# Antibody Fv variants against an actinomycete NifU family protein

The target was a NifU family protein from Actinomycetes, possibly a single domain of it. Its site combined a largely nonpolar loop with neighbouring helices that carried several acidic side chains.

Target sequence: MSSPAAESAVLDGAFEKFRELMASDGYALNWSLTGRNRVVVEIVAGADACADCLVPLPVMEEVMSDALERTPYTLDHVVLPGGT

Starting antibody Fv: VH: QVQLVESGGGVVRPGRSLRLSCAASGFTLDAALLNWVRQAPGKGLEWVAYITTSGGKKYYRDSVKGRFTISRDDSKNTLYLQMNSLRTEDTAVYYCARLRLPGGRGLTYENTRLVWGLGTTVTVSS VL: DIVMTQSPLSLSVTPGEPASISCRSSQSLLDSNGKTNLDWYLQKPGHSPQLLIYLVSNRASGVPDRFSGSGSGTEYTLKISRVEAEDVGVYYCMQGLQPRYTFGQGTKLEIK

Backbone model:
């Protein structure tokens, strides 16, 4: 049940629509695990990314948490472009 | 052209129910965070309800909680508000309002701000 | 919820004269990207609200340059350098930082 391939399929499936949406505006969506069932989502800006198009972090975290609702994973946090 | 058109308003007595619809054209709702906002006669704008992109989370202002239900049907490109146990203080013009995540048509930052429908009028009176 | 407070609530202006509307938030609207999530909407009589200014100071498409926004922290201002008859309506500030968006009470602008 918890193989690395099965975990990737679940998480890639959960974020698929948002990855496609982000890509159309020049952003990439990456995810990683930071604990047993905790997910970090990273939004990466490409060269053509719209500088003012990103919603505020609280809104983005609400959306990413919602994407995980029917999975065994919970959102740890989101990393937006321009942090650190 | 992107449009949001509300329907289902009317005049009803207190305690009755209405169902509002908001039909989208020119874009798909499946990438949008959706809101109902209302405006009582001569009053300001008041947020009512919000539904997330997947429809898994629904939020309501306290005065309507337990009486109103927000829902979305992305296959019909439509947002709904089921209003039960209506009160005279629910009398208002009801707007749907869309918040779109980054992405989609055009590279304008207006697309990340609220886009409003035309409104539908609900009157609750004895 | 973030409380948004506008003043004045009503404003009567002679055509060609300036107008100024203030908005205060109960907390900072600055996000982690350095953007301040304060928007202004104009609701003309008989119409739905339309975006006027976003992120404090950016004019939406088609908005004349006589409209300007400013502010920081919890205090924001919308200015109209020369009011025209088409500017009548109700002006709202809105916070876009948290998903349960909240609005100021509105400022009704009328022509004298």
């Amino acid at each position: 049940m918890s193989s690395p391939a099965a975990e990737s399929a679940v998480l890639d499936g959960a974020f698929e629509k948002f990855r496609e949406l982000m890509a159309s505006d020049g952003y990439a969506l990456n995810w990683s695990l930071t604990g047993r069932n905790r997910v970090v989502v990273e939004i990466v800006a490409g060269a053509d990314a719209c500088a003012d198009c990103l919603v505020p972090l609280p809104v983005m975290e609400e959306v990413m948490s919602d994407a995980l609702e029917r999975t065994p994973y919970t959102l740890d946090h989101v990393v937006l472009p321009g942090g650190t | 052209q992107v449009q949001l058109v509300e329907s289902g308003g009317g005049v009803v007595r207190p305690g009755r129910s209405l169902r509002l619809s908001c039909a989208a054209s020119g874009f798909t709702l499946d990438a949008a965070l959706l809101n109902w906002v209302r405006q009582a006669p001569g009053k300001g704008l008041e947020w009512v309800a919000y539904i997330t992109t997947s429809g898994g989370k629904k939020y309501y202002r306290d005065s309507v909680k337990g009486r109103f239900t927000i829902s979305r049907d992305d296959s019909k490109n439509t947002l709904y508000l089921q209003m039960n146990s209506l009160r005279t203080e629910d009398t208002a013009v009801y707007y749907c309002a869309r918040l779109r995540l980054p992405g989609g048509r055009g590279l304008t930052y207006e697309n990340t701000r609220l886009v409003w429908g035309l409104g539908t009028t609900v009157t609750v009176s004895s | 919820d973030i409380v948004m407070t506008q003043s004045p609530l009503s404003l009567s202006v002679t055509p060609g004269e300036p107008a100024s509307i203030s908005c205060r938030s109960s907390q900072s609207l600055l996000d982690s990207n350095g953007k301040t999530n304060l928007d202004w909407y104009l609701q003309k009589p008989g119409h739905s609200p339309q975006l006027l200014i976003y992120l404090v100071s950016n004019r939406a498409s088609g908005v004349p340059d006589r409209f300007s926004g400013s502010g920081s922290g919890t205090e924001y201002t919308l200015k109209i350098s020369r009011v025209e008859a088409e500017d009548v309506g109700v002006y709202y500030c809105m916070q876009g930082l948290q998903p349960r968006y909240t609005f100021g009470q509105g400022t009704k602008l009328e022509i004298k």

All structures and binding outcomes were computed, and none was measured. Numbering is sequential along each chain, and binder residues are marked heavy or light. Each round modified the current lead, meaning the best design up to that point.

## 1. Heavy K57R

The binder with heavy K57R was predicted to match the starting design. In CDR-H2, lysine had hydrogen-bonded to target S65, whereas arginine formed salt bridges with target E62 and E69 and lay against S65 and D66. The added charge pairing brought no clear advantage, so lysine stayed.

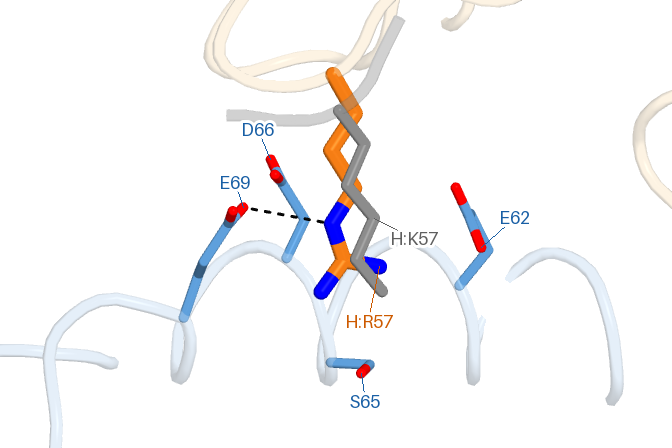
Heavy K57R is shown with target E62, S65, D66 and E69, with the old side chain gray, the new one orange and target residues blue. In every panel, a dashed line is a polar contact in that particular model; the discussion ignores those that don't recur across predictions.

## 2. Light K35M

Against the current lead, light K35M was computed to be equivalent and was not kept. This CDR-L1 substitution reduced a salt bridge with target D52 to a glancing contact, suggesting that the charge pair contributed little net binding.

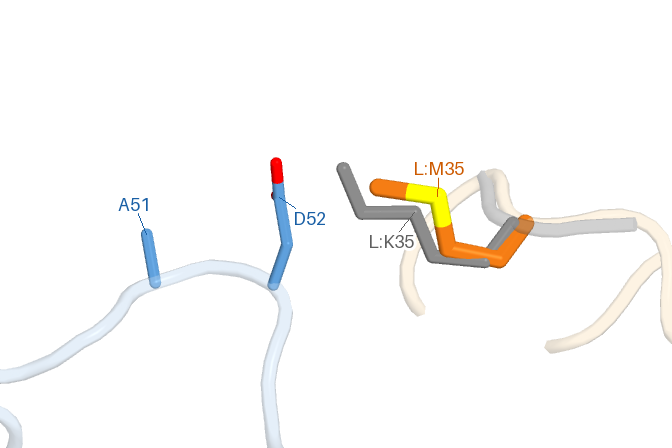
Light K35M is shown with target A51 and D52.

## 3. Light S32K

Light S32K neither helped nor hurt predicted binding and was set aside. The CDR-L1 serine had grazed target L57 and L80, and lysine only brushed target L57, E61, D76 and H77. Elsewhere, light P99 lost its packing against target V59.

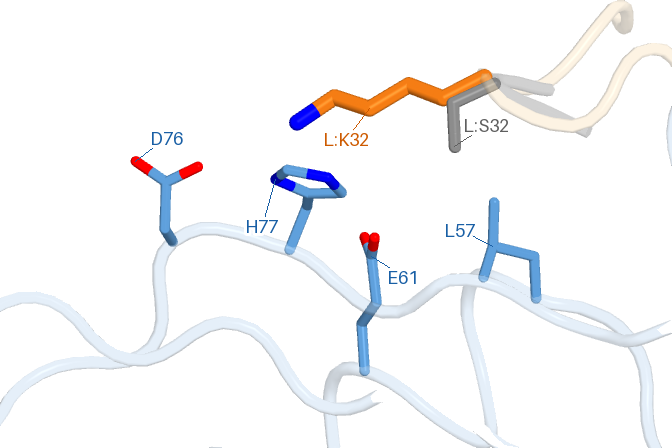
Light S32K is shown with target L57, E61, D76 and H77, with the old binder laid onto the new pose.

## 4. Heavy K57W + T112L

The binder with heavy K57W + T112L fell far below the current lead in predicted binding and was dropped. Heavy K57 had hydrogen-bonded to target S65, and heavy T112 in CDR-H3 had rested against target C53. The variant could not be placed reliably. Its bulkier, more hydrophobic side chains may have fitted poorly, but neither substitution could be blamed individually.

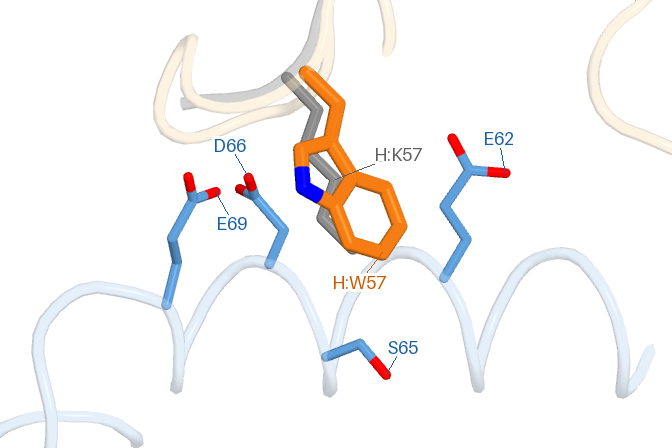
Heavy K57W is shown with target E62, S65, D66 and E69.

## 5. Heavy L33T

Compared with the current lead, heavy L33T was predicted to be weaker, so leucine stayed. That CDR-H1 leucine had made a nonpolar contact with target V63. A shorter, more polar threonine plausibly covered the valine less well, although the modelled complex was too uncertain to confirm this.

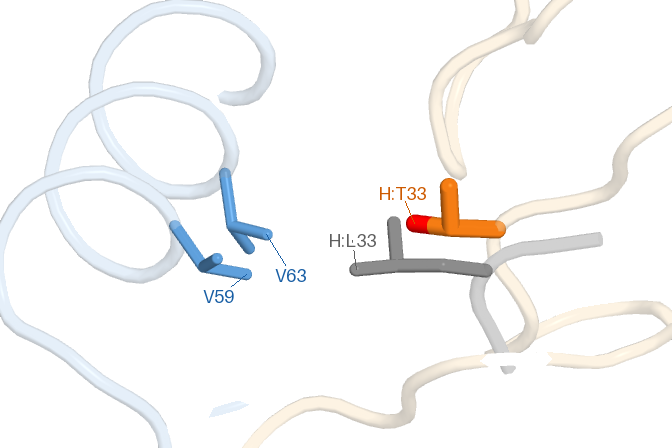
Heavy L33T is shown with target V59 and V63.

## 6. Heavy T108V

Binding was modelled for heavy T108V, which hurt it and was discarded. The CDR-H3 threonine had only skimmed target C53, and the variant gave no dependable binding geometry. The contacts did not explain why exchanging a hydroxyl for a methyl group mattered.

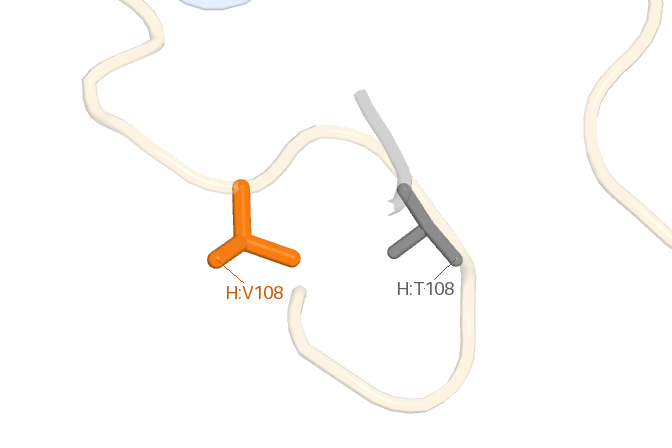
Heavy T108V is shown laid onto the earlier design's pose, with no target residue close enough to draw.

## 7. Heavy G55H

The binder with heavy G55H was predicted to outbind the current lead and replaced it. Glycine in CDR-H2 had scarcely reached target D66. Histidine hydrogen-bonded to that residue through its own backbone and packed against target D66, A67 and R70.

Nearby, heavy S54 traded a hydrogen bond to target D66 for packing, while heavy L33 and T53 lost contact with target V63 and F18, respectively. Covering more of the helix with a polar ring apparently outweighed those losses.

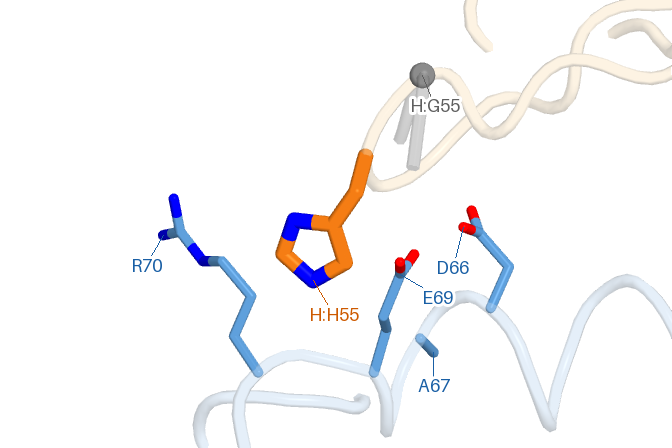
Heavy G55H is shown with target D66, A67, E69 and R70.

## 8. Light N37Y

Against the current lead, light N37Y was computed to be stronger and was carried forward. Tyrosine preserved this CDR-L1 position's contact with target P56 and added a hydrogen bond to the backbone of target L54. It probably suited the loop because its ring could cover proline while its hydroxyl reached farther than asparagine could.

Light D31 also gained packing and a hydrogen bond at target L57, and light L55 met target D52. Heavy L99 and L101 lost packing against target V55, as did heavy Y109 against target C53.

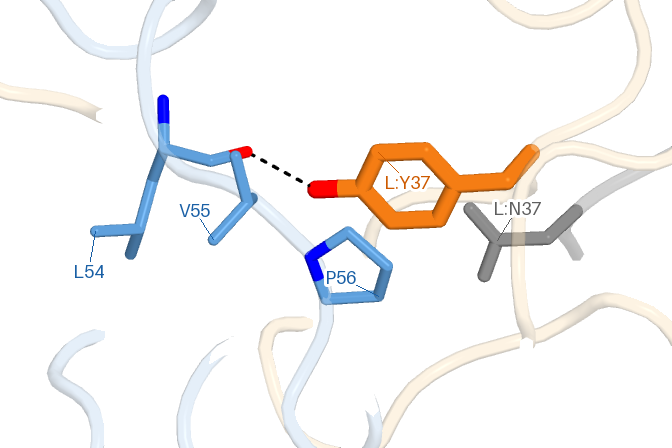
Light N37Y is shown with target L54, V55 and P56.

## 9. Heavy K57R + Y109P

Heavy K57R + Y109P helped predicted binding, and both substitutions were kept. In the current lead, lysine had touched target D66 and paired with E69. Arginine formed salt bridges with target E62 and E69, hydrogen-bonded to the side chain and backbone of S65, and packed along that helix. In CDR-H3, tyrosine had lacked a steady contact, whereas proline settled against target C50, D52 and C53.

Heavy P102, G104 and L107 gained contacts with target Y27, L21 and D25, respectively, while heavy R100 lost its salt bridge to target D25. Proline may have favored a better-fitting loop shape. However, heavy K57R had been neutral alone only in an earlier background, so the gain belonged to the pair.

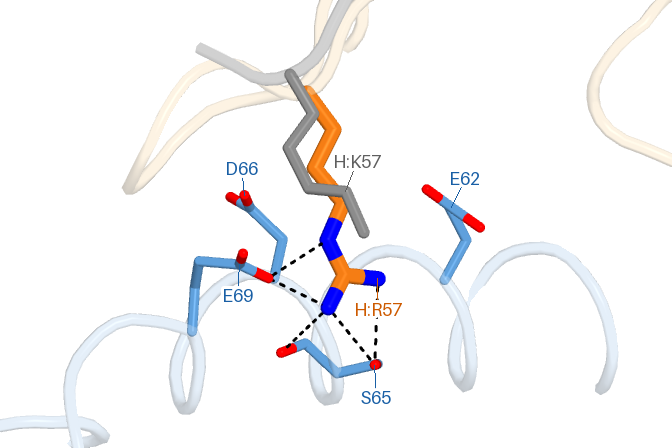
Heavy K57R is shown with target E62, S65, D66 and E69.

## 10. Heavy A32S

The binder with heavy A32S matched the current lead in the predictions and was not adopted. Neither residue at this CDR-H1 position held a steady target contact. Heavy L101 lost its packing against target F18 without evident cost.

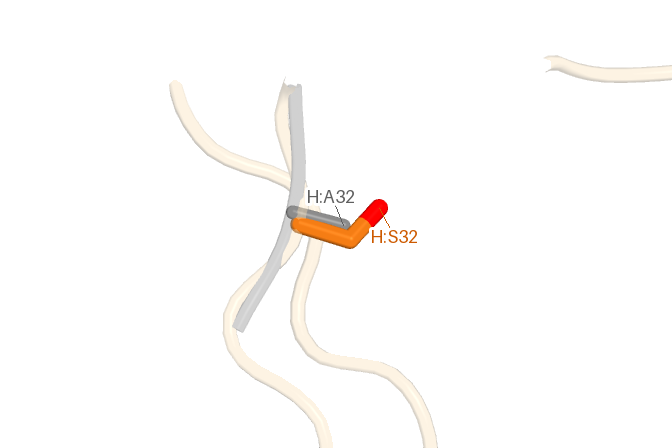
Heavy A32S is shown with no target residue close enough to draw.

## 11. Heavy L99R

Relative to the current lead, heavy L99R was predicted to be stronger and was retained. Leucine in CDR-H3 had only grazed target V59, whereas arginine packed against it, perhaps through the nonpolar stretch of its longer side chain. Light P99 gained contact with target E62 as heavy R57 lost its salt bridge there. Positive charge may also have suited the acidic site, although heavy R99 showed no salt bridge to the target.

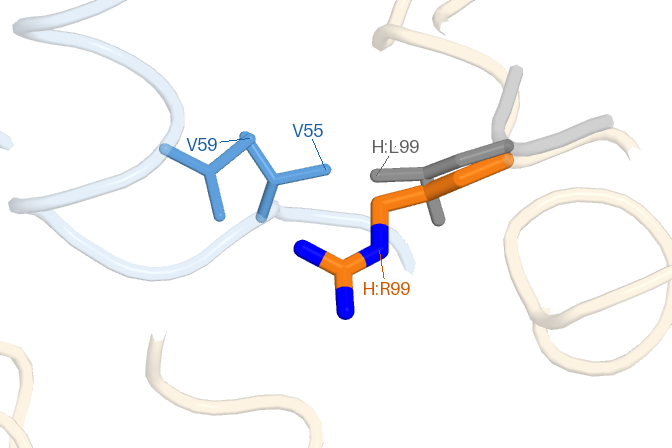
Heavy L99R is shown with target V55 and V59.

## 12. Heavy A32S + P102S

Binding was modelled for heavy A32S + P102S, which neither helped nor hurt, leaving the lead unchanged. Heavy position 32 still made no steady contact. In CDR-H3, proline had lain against target V55 and M60, while serine met target M22, D25 and Y27 and hydrogen-bonded to D25.

Heavy Y50 and R57 gained polar contacts with target E62, and heavy R100 paired with target D25. Possibly offsetting this, heavy G103 and G104 lost backbone hydrogen bonds to target D25 and S24, and heavy D30 left target K17.

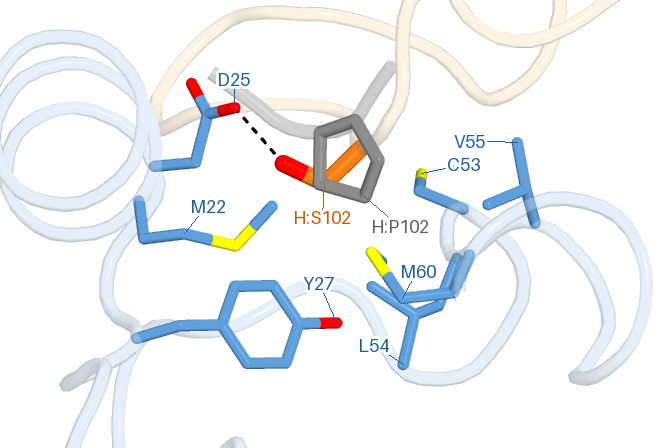
Heavy P102S is shown with target M22, D25, Y27, C53, L54, V55 and M60.

## 13. Heavy P102S

The binder with heavy P102S alone was expected to match the current lead, so proline stayed. Serine again gave up target V55 and M60 for target D25 and Y27, with a hydrogen bond to the aspartate. Polar contacts appeared elsewhere with target K17 and E62, but heavy G104 lost its bond to target S24 and heavy L107 lost its packing. The exchange appeared roughly even.

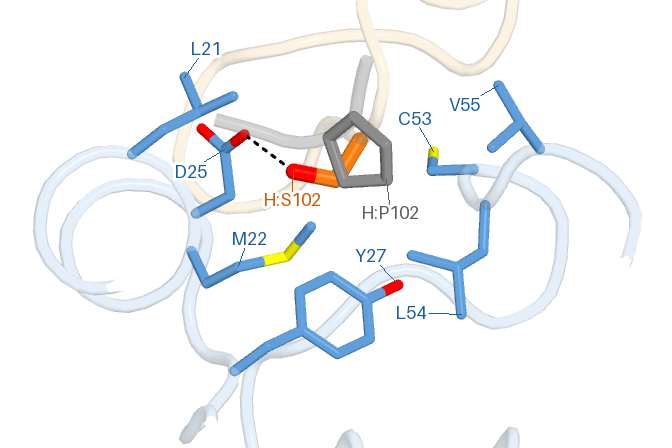
Heavy P102S is shown with target L21, M22, D25, Y27, C53, L54 and V55.

## 14. Heavy A32S

Against the current lead, which now carried heavy R99, heavy A32S was computed to be equivalent and was left out. The added hydroxyl found no lasting partner on the target.

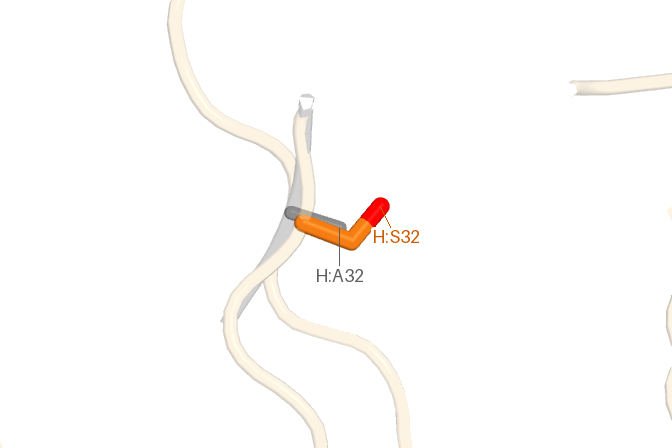
Heavy A32S is shown without target residues, none being near enough to draw.

## 15. Heavy L33W

Heavy L33W neither raised nor lowered predicted binding and was not kept. Tryptophan preserved leucine's contact with target V63 and extended to V59 and E62, but heavy T52 and light P99 lost their packing against that glutamate. The larger ring seemed mainly to redistribute contact.

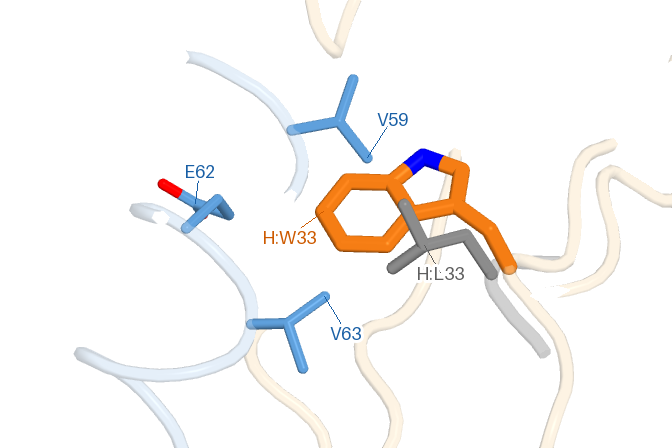
Heavy L33W is shown with target V59, E62 and V63.

## 16. Heavy L107P

The binder with heavy L107P was predicted to equal the current lead, which stayed in place. The CDR-H3 leucine had rested against target D25 and C53, whereas proline only skimmed target C50 and C53. New packing between heavy A31 and target L21, and a salt bridge from heavy R100 to target D25, may have compensated.

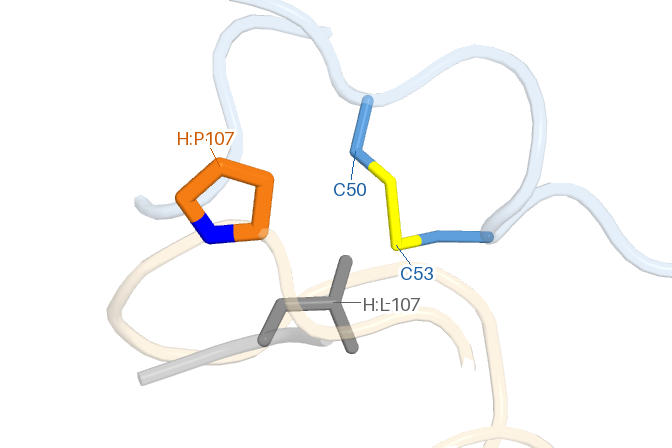
Heavy L107P is shown with target C50 and C53, with the old binder laid onto the new pose.

## 17. Heavy R105D

Compared with the current lead, heavy R105D was modelled as equivalent and was not adopted. The CDR-H3 arginine had made marginal contact with target S24 and D25, and aspartate made no steady contact, which probably explained why charge reversal was tolerated. Heavy R100 gained a salt bridge to target D25, while heavy L107 lost contact with target C53.

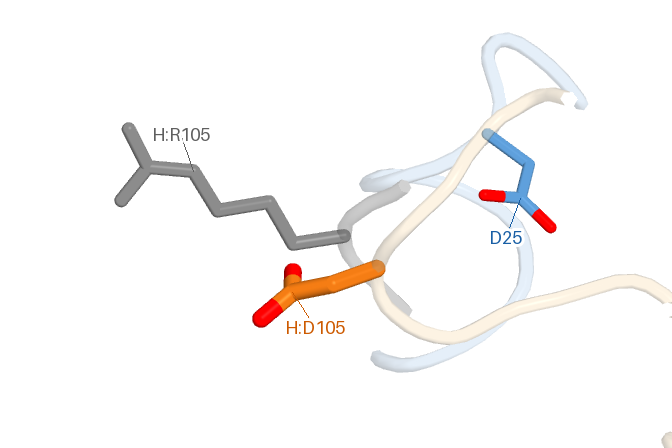
Heavy R105D is shown with target D25.

## The resulting design and the target's preferences

The best design overall carried heavy G55H + K57R + L99R + Y109P and light N37Y. Its predicted binding was far better than that of the start, and its interface was modelled with confidence.

Final sequence: VH: QVQLVESGGGVVRPGRSLRLSCAASGFTLDAALLNWVRQAPGKGLEWVAYITTSHGRKYYRDSVKGRFTISRDDSKNTLYLQMNSLRTEDTAVYYCARRRLPGGRGLTPENTRLVWGLGTTVTVSS VL: DIVMTQSPLSLSVTPGEPASISCRSSQSLLDSNGKTYLDWYLQKPGHSPQLLIYLVSNRASGVPDRFSGSGSGTEYTLKISRVEAEDVGVYYCMQGLQPRYTFGQGTKLEIK

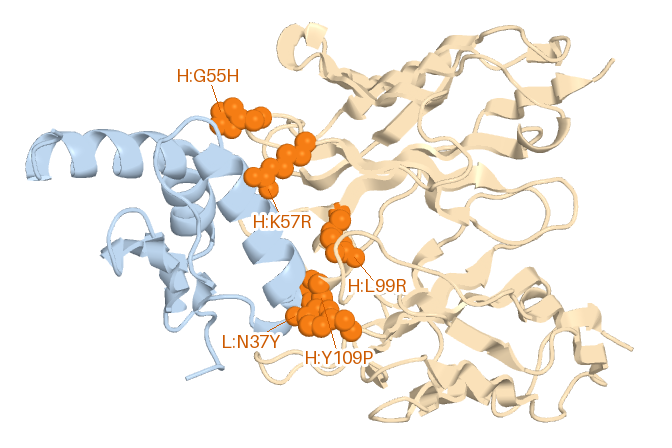
The whole final complex is shown with the target pale blue, the binder pale orange and the side chains that differ from the start as orange spheres.

Along the target helix from E62 to R70, the predictions favored CDR-H2 side chains that combined packing with hydrogen bonding. Histidine was preferred to glycine at heavy 55, alongside heavy T52, S54 and Y59. Lysine or arginine served at heavy 57.

The nonpolar target surface from V55 to V63 favored side chains with enough reach to cover it: tyrosine at light 37, arginine at heavy 99, and leucine or tryptophan at heavy 33. Heavy L101 and light L97 and P99 added to that cover, though they were never varied. Proline at heavy 109, favored together with heavy R57, met target C50, D52 and C53, while the backbone of heavy G103 and G104 engaged the helix around target D25.

The predictions argued against threonine at heavy 33, valine at heavy 108 and the heavy K57W + T112L pair. They were indifferent to the substitutions tried at light 32 and 35 and heavy 32, 102, 105 and 107. Overall, they favored close packing supported by hydrogen bonds over salt bridges added on their own.